# Side-chain swaps in a minibinder against a bacterial epimerase-like protein

The target, a bacterial UDP-N-acetylglucosamine 2-epimerase-like protein: MKKLKVSTIIGTRPEIIRLSRVLAKLDQYCDHIMIHTGQNYDYELNEIFFNDLEIRKPDYFLNAAGTSGAATIGNVIIKVDELLAQVQPDAVLVLGDTNSCMAVIPAKRRKIPIFSHGSW

The starting design, an 80-residue minibinder: ENYVTAIVRVIDKGNVEIFQVENVRSMKEIVVTLKSGEIVTLPVSELGLEKGRPESVTIFYDKKTGKLDPIPIYPDDDDQ

A model of the two together, with the target as the first chain:
């Protein structure tokens, strides 16, 4: 059977920690594409951090941080939309109570099934 | 306590079925219907309550093995 292609949208260290077990299972069960928005300038993705959580580094880094909070949100939407067009996943995972949930907009417009934690 | 069930079959193509369950804190059990029509019940207490009750659950059903793998998501420490 062909593995599902699932993209996960994450943007912060707390999101990665909260989702770490789901991310590991997505790597186990699916063709999992991990996307980091890069919405914070001061965040460093450290190999030790990912190894401690038993997950791997992201496949894509979008550098979405802008000069304002609104600019950053707009960058997330635009850059995720461009990447979803390229990757064409079967589903998208977001953490619904964070800024990364802005990825819901391009995913919904492209009719890609979404699963999220927290609330919609 | 009445609430709206928020169990969504996310994907049933390929090798797995994936379910997303919201509002888990108000449930005693999670009931999913597989694509085959089989009904599976997962008591919320069996997800481990040591870190408090989970806020949501992502469930993987492996079609090859028939194994149901529920992955609870907890609020971070500040939200417990």

The site on the target combines a helical face, running from Arg18 through Val22, Lys25 and Leu26 to Tyr29, with strand residues around Phe115 and loop residues such as Leu4 and His117. The binder meets it mostly with its strands.

All structures and outcomes here are predictions, and none comes from an experiment. Each step makes one or two swaps in the parent sequence, the best design so far, and is judged against it.

## Around the target's N-terminus and Tyr29

What happens when N15R and V16L alter the binder's second strand?

Computed binding goes down, and the parent sequence stays. Binder Asn15 hydrogen-bonds to the backbone of target Lys2, Leu4 and Tyr29, whereas arginine only grazes target Met1. At binder position 16, leucine keeps valine's packing on target Tyr29 but loses Leu4. The missing hydrogen bonds are a plausible cause, though either swap could contribute.

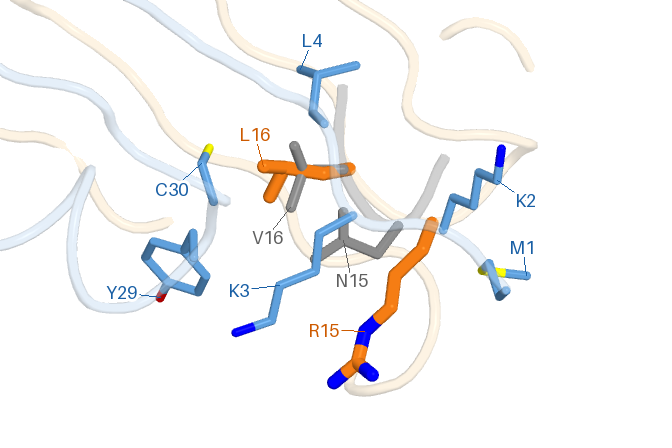
N15R and V16L beside target Lys2, Leu4 and Tyr29, with old side chains in gray, new ones in orange and target residues in blue. The close-ups each come from a single predicted structure, whose polar contacts are dashed; only those that persist from model to model count as bonds in the text.

How do E55D and F60Y fare in the fifth strand?

The pair is predicted to be very harmful and is dropped. In the parent sequence, Glu55 forms a salt bridge with target Arg18, and Phe60 lies against target Lys25, Leu26 and Tyr29. The variant cannot be placed reliably, so its contacts are unknown. A shorter acid might fall short of the arginine, or the added hydroxyl might be costly to bury.

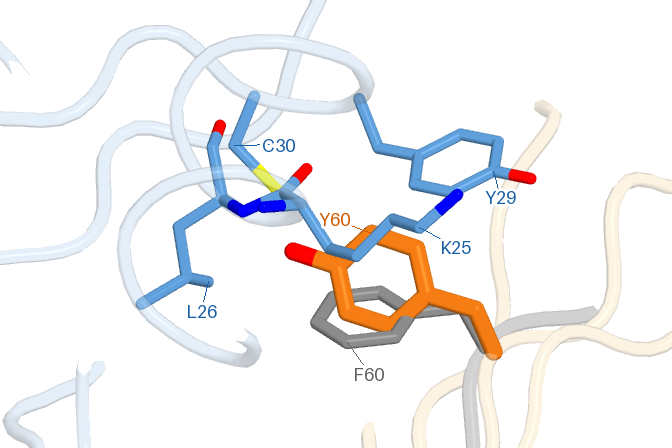
F60Y, laid onto the parent's pose, with target Lys25, Leu26 and Tyr29.

What do the loop swaps G14K and K63E do?

They lower computed binding, and neither is kept. Binder Gly14 sits at the edge of target Met1 and Lys2, and binder Lys63 rests on that same methionine. With no trustworthy pose for the variant, contacts cannot explain the decline, although replacing glycine can strain a tight turn.

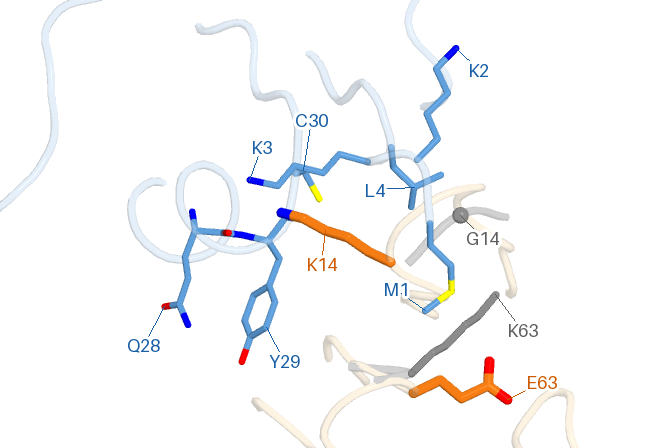
G14K and K63E, overlaid on the parent's pose, near target Met1, Lys2 and Tyr29.

## The helical face and the neighboring strands

What comes of I30V in the third strand and D76E in the C-terminal loop?

Computed binding goes up, and both swaps enter the parent sequence. Binder position 30 has no lasting contact with the target in either form, while Glu76 packs against target Arg18 as aspartate does. Elsewhere, binder Thr58 gains target Val22 and binder Lys64 leaves target Met1. The longer acid may suit the arginine better, but this step does not separate the swaps.

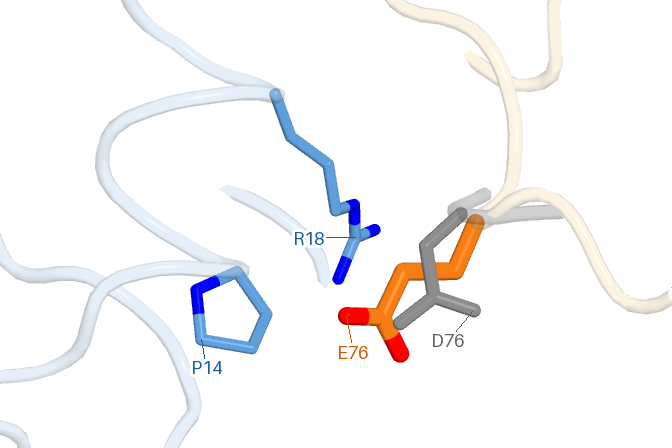
D76E next to target Pro14 and Arg18.

How does the design respond to R9F in the first strand?

This swap is predicted to be very helpful and is carried forward. Binder Arg9 hydrogen-bonds to the backbone of target Ile114 and leans on Phe115; the new ring instead packs against target Leu26 and Leu93. The pose shifts, bringing binder Ile7, Ile11 and Val16 onto target His117, Tyr29 and Cys30, respectively, while some contacts with target Lys3 and Leu4 disappear. Burying an uncharged ring against leucines probably outweighs those losses.

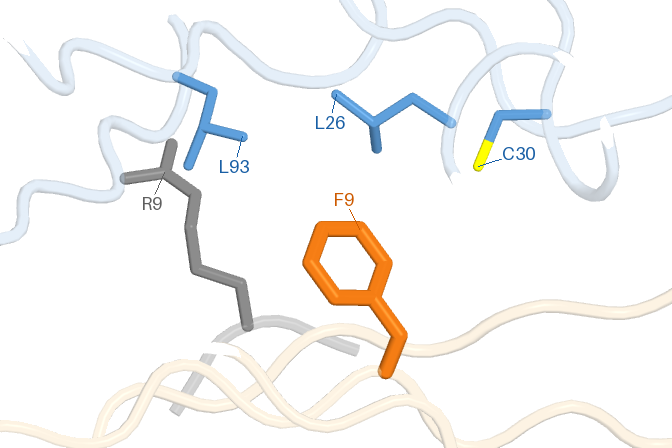
R9F with target Leu26, Cys30 and Leu93, the old binder laid onto the new pose.

What about I73V and E76F, in the sixth strand and the loop beyond?

Together they are predicted to be harmless, but bring no gain and are left behind. Binder Ile73 now touches target Arg18, Leu19 and His117, of which valine retains only Leu19. Binder Phe76 keeps glutamate's packing on target Pro14 and Arg18, giving up both a salt bridge to Arg18 and an unfavorable approach to Asp97. These effects may offset one another.

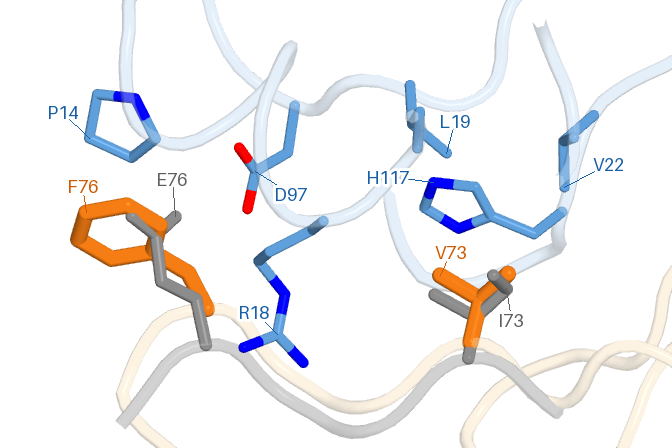
I73V and E76F among target Pro14, Arg18, Leu19, Asp97 and His117.

Does I11L make a difference in the first strand?

Computed binding holds about level, so Ile11 stays in the binder. Both side chains pack against target Tyr29, suggesting that this hydrophobic contact tolerates either branching pattern.

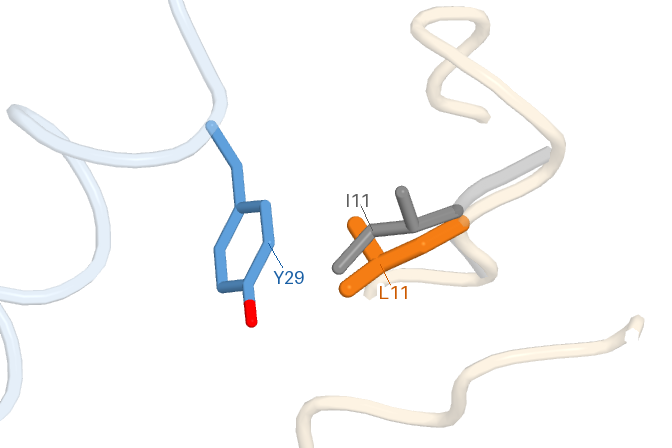
I11L beside target Tyr29.

What does I7F do on the same strand?

It is predicted to be harmless, and the parent sequence is unchanged. Phenylalanine keeps isoleucine's contacts with target Phe115, Ser116 and His117 and also reaches Leu95. Binder Ser56 loses its hydrogen bond to target His117, however, which may be part of why the extra packing brings no advantage.

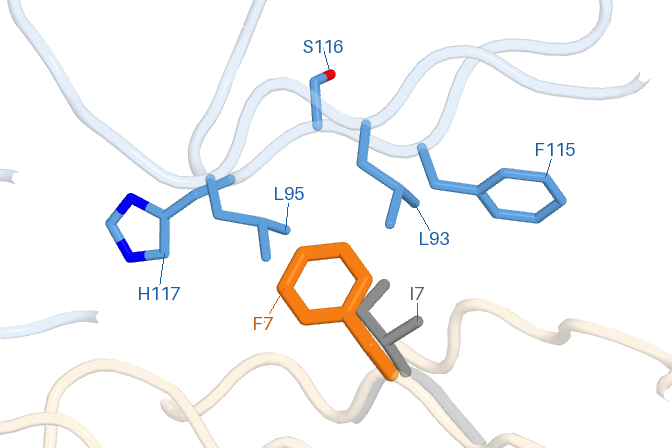
I7F with target Leu95, Phe115, Ser116 and His117.

What if I11L is paired with I73D?

Computed binding falls, and the pair is discarded. Binder Leu11 still meets target Tyr29, but Asp73 abandons isoleucine's patch on target Arg18, Leu19 and His117 and merely brushes Arg21. The pose moves, and the salt bridge from binder Glu55 to target Arg18 breaks. Since I11L alone is neutral, I73D is the likely cause: even near arginines, this spot seems to prefer a nonpolar side chain.

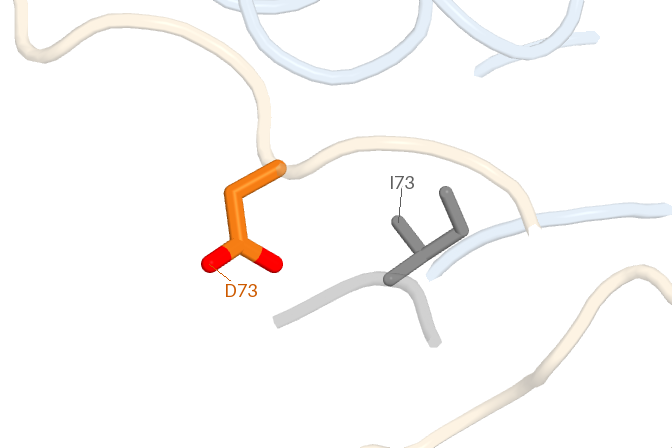
I73D, with the old binder laid onto the new pose and no target residue near enough to draw.

## The binder's first two strands and their surroundings

How do G14I, in a loop, and F19I, in the second strand, turn out?

Computed binding is essentially unchanged, and neither is adopted. Binder Gly14 skims target Lys3, while isoleucine there settles against target Met1. Binder position 19 hardly reaches target Phe115 with either side chain. Both positions appear peripheral in this pose.

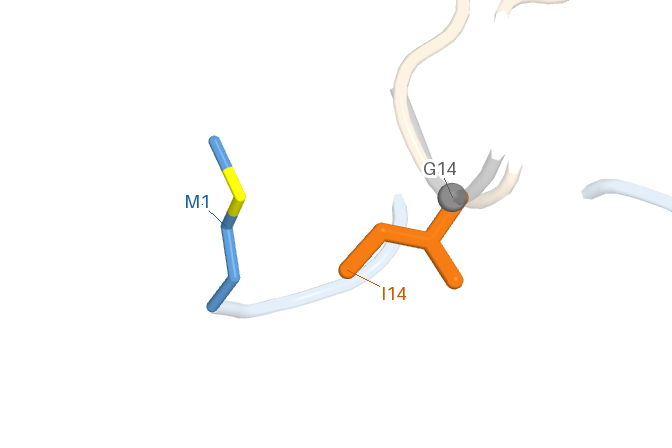
G14I next to target Met1.

What follows from F9R in the first strand with L68I in the sixth?

The combination is predicted to be very harmful, so the parent sequence stands. Binder Arg9 finds no stable partner to replace the ring's packing on target Leu26 and Leu93. The pose shifts, and the contacts that binder Ile7, Ile11 and Val16 gain with R9F vanish. Binder position 68 has no steady contact either way, which, with the earlier result for R9F alone, points to the lost ring.

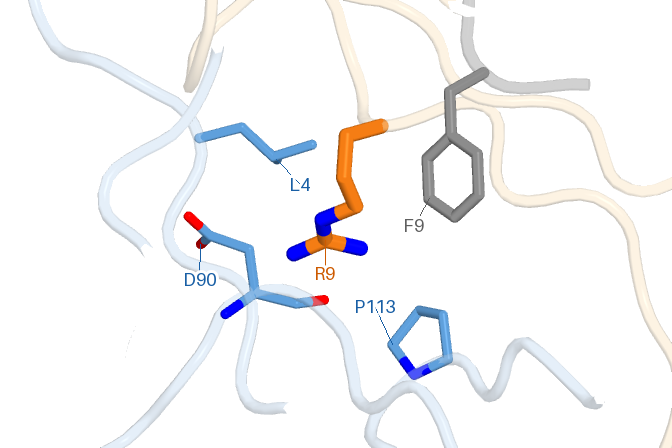
F9R near target Leu4, Asp90 and Pro113, the old binder laid onto the new pose.

Where do the strand swaps T5R and F19Y lead?

Computed binding goes down, and both are set aside. Binder Thr5 only skirts target Ser116 and His117, whereas arginine hydrogen-bonds to target Ser116 and the backbone of Gly118. Binder Tyr19 loses phenylalanine's faint touch on target Phe115. The hydrogen bond from binder Ser56 to target His117 also goes, as does the salt bridge from binder Glu76 to target Arg18. The new bonds may not repay the cost of taking arginine out of water, but neither swap is tested alone.

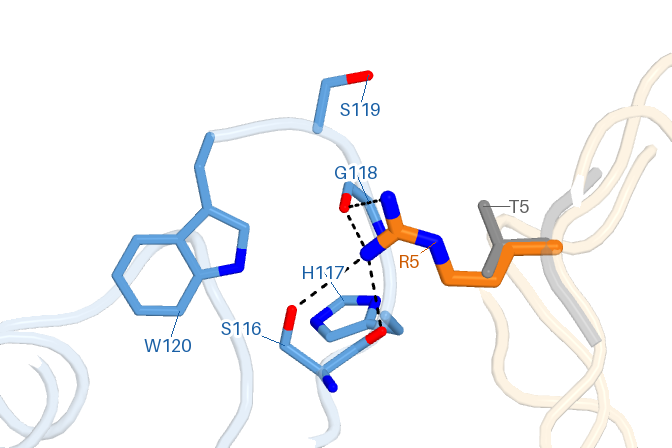
T5R alongside target Ser116, His117 and Gly118.

## From target Lys25 across to His117

What is the effect of D69P and I71V in the sixth strand?

Computed binding drops sharply, and the swaps are not kept. Proline removes the salt bridge between binder Asp69 and target Lys25, and binder Val71 holds target Val22 but loses Arg21. Binder Glu55 also parts from target Arg18. Proline lacks a backbone amide hydrogen and may distort the strand, although the reduced packing could matter too.

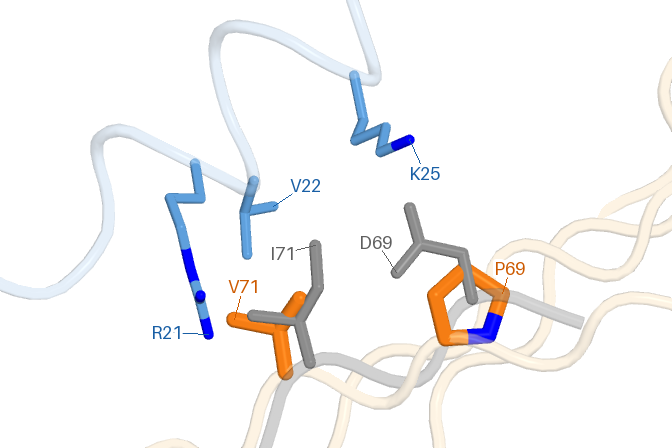
D69P and I71V facing target Arg21, Val22 and Lys25.

How does the binder take N15V in the second strand and F60A in the fifth?

This step is predicted to be very harmful and leaves the parent sequence in place. Binder position 15 now only grazes target Met1, as either asparagine or valine. Binder Ala60, by contrast, loses all of the ring's packing against target Lys25, Leu26 and Tyr29. That gap along the helix is the likelier explanation, though F60A is not tried alone.

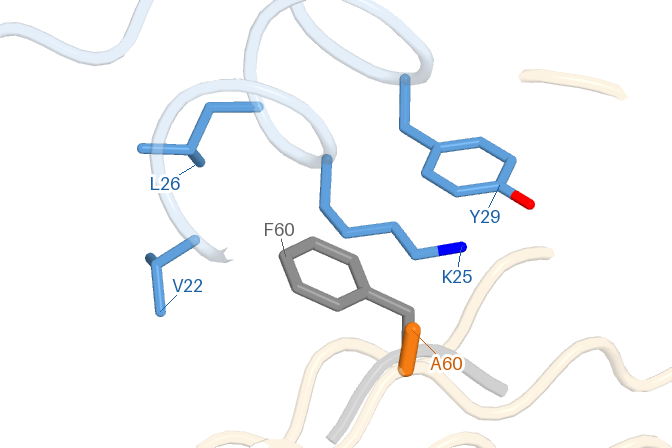
F60A opposite target Lys25, Leu26 and Tyr29.

Does I7V matter in the first strand?

The swap is predicted to be harmless, though it is not taken up. Valine stays on target Phe115 while giving up Ser116 and His117. Together with I7F, this suggests that binder position 7 accepts hydrophobic side chains of quite different sizes.

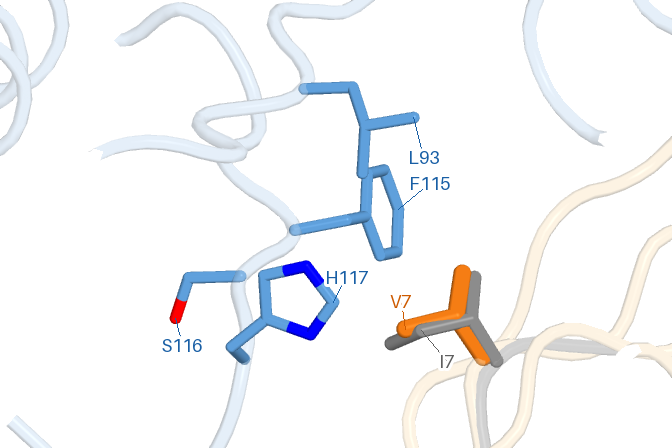
I7V with target Phe115, Ser116 and His117.

What do D69Y and I71R bring to the sixth strand?

They are predicted to be harmful and are dropped. Binder Tyr69 replaces a salt bridge to target Lys25 with simple packing. Binder Arg71 leaves target Val22 and lies against Arg21 and Lys25, placing its positive charge near the lysine. Removing an acid while adding a base probably suits this positively charged helix poorly.

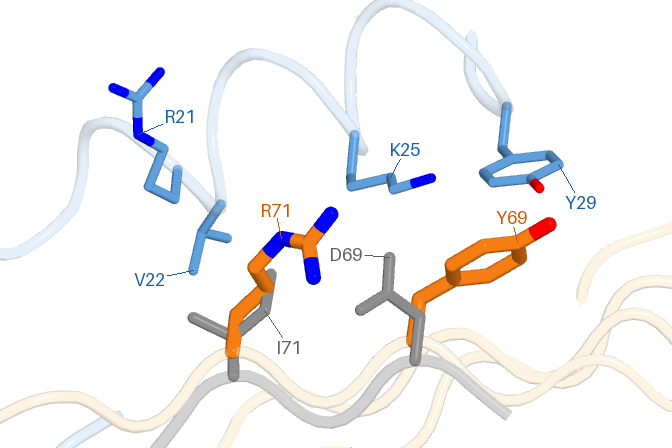
D69Y and I71R near target Arg21, Val22, Lys25 and Tyr29.

What does F19I do by itself?

Computed binding stays about the same, and the binder keeps Phe19. Its marginal contact with target Phe115 disappears with isoleucine, as does the hydrogen bond from binder Ser56 to target His117. Neither seems to contribute much.

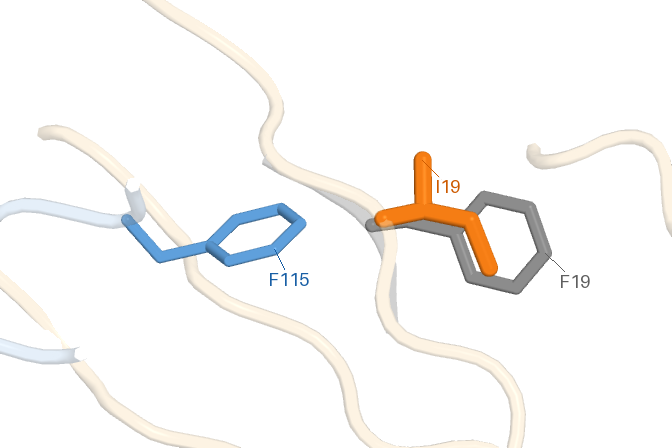
F19I near target Phe115.

How does S56A fare in the fifth strand?

It is predicted to be harmless, with no gain to carry forward. Alanine still packs against target His117 but cannot form serine's hydrogen bond to it, which suggests that the bond is dispensable.

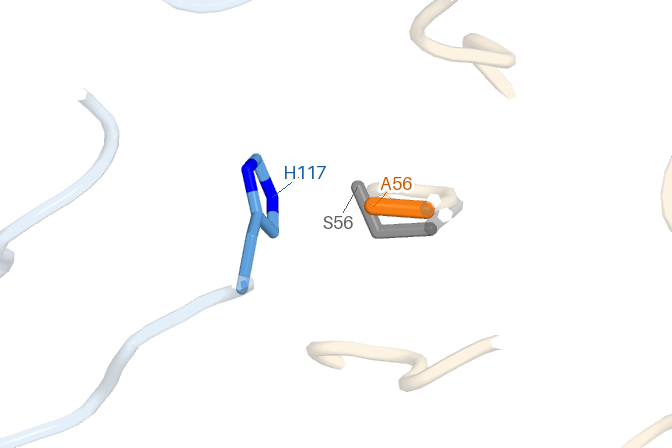
S56A beside target His117.

## The interface as a whole

The best design carries R9F, I30V and D76E, and its computed binding is far above that of the start, with a confidently predicted interface.

Its sequence: ENYVTAIVFVIDKGNVEIFQVENVRSMKEVVVTLKSGEIVTLPVSELGLEKGRPESVTIFYDKKTGKLDPIPIYPEDDDQ

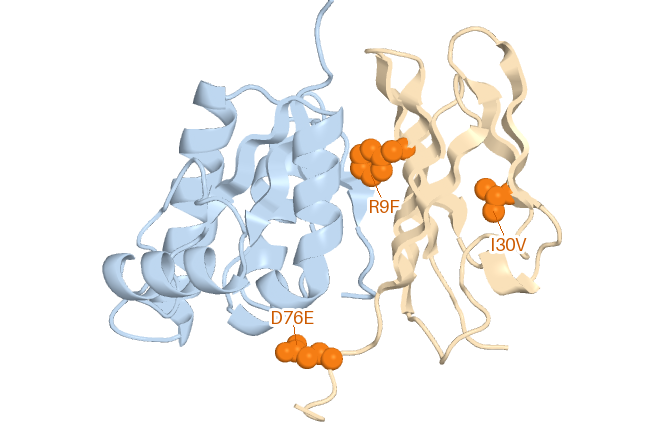
The final complex, with the target in pale blue, the binder in pale orange and the side chains changed by R9F, I30V and D76E as orange spheres.

What does this target want from a binder?

The predictions favor a hydrophobic center, with binder Phe9 against target Leu26 and Leu93, and binder Phe60 against target Lys25, Leu26 and Tyr29. The evidence is most direct for Phe9, since Phe60 changes only in paired swaps. Around them, binder Ile7, Ile11, Val16, Ile71 and Ile73 supply nonpolar packing, as does the untested Ile18, with some freedom of size or shape at positions 7, 11 and 73.

Along the target's basic helix, the predictions favor acids: binder Glu55 and Glu76 near target Arg18, and binder Asp69 near target Lys25. None is varied alone, and position 76 also tolerates phenylalanine alongside I73V.

They argue against arginine at binder position 9 and aspartate at 73 and, less certainly, against alanine or tyrosine at 60, proline at 69 and a positive charge at 71. Extra contacts at the rim bring no computed gain in these steps, so preserving the hydrophobic center comes first.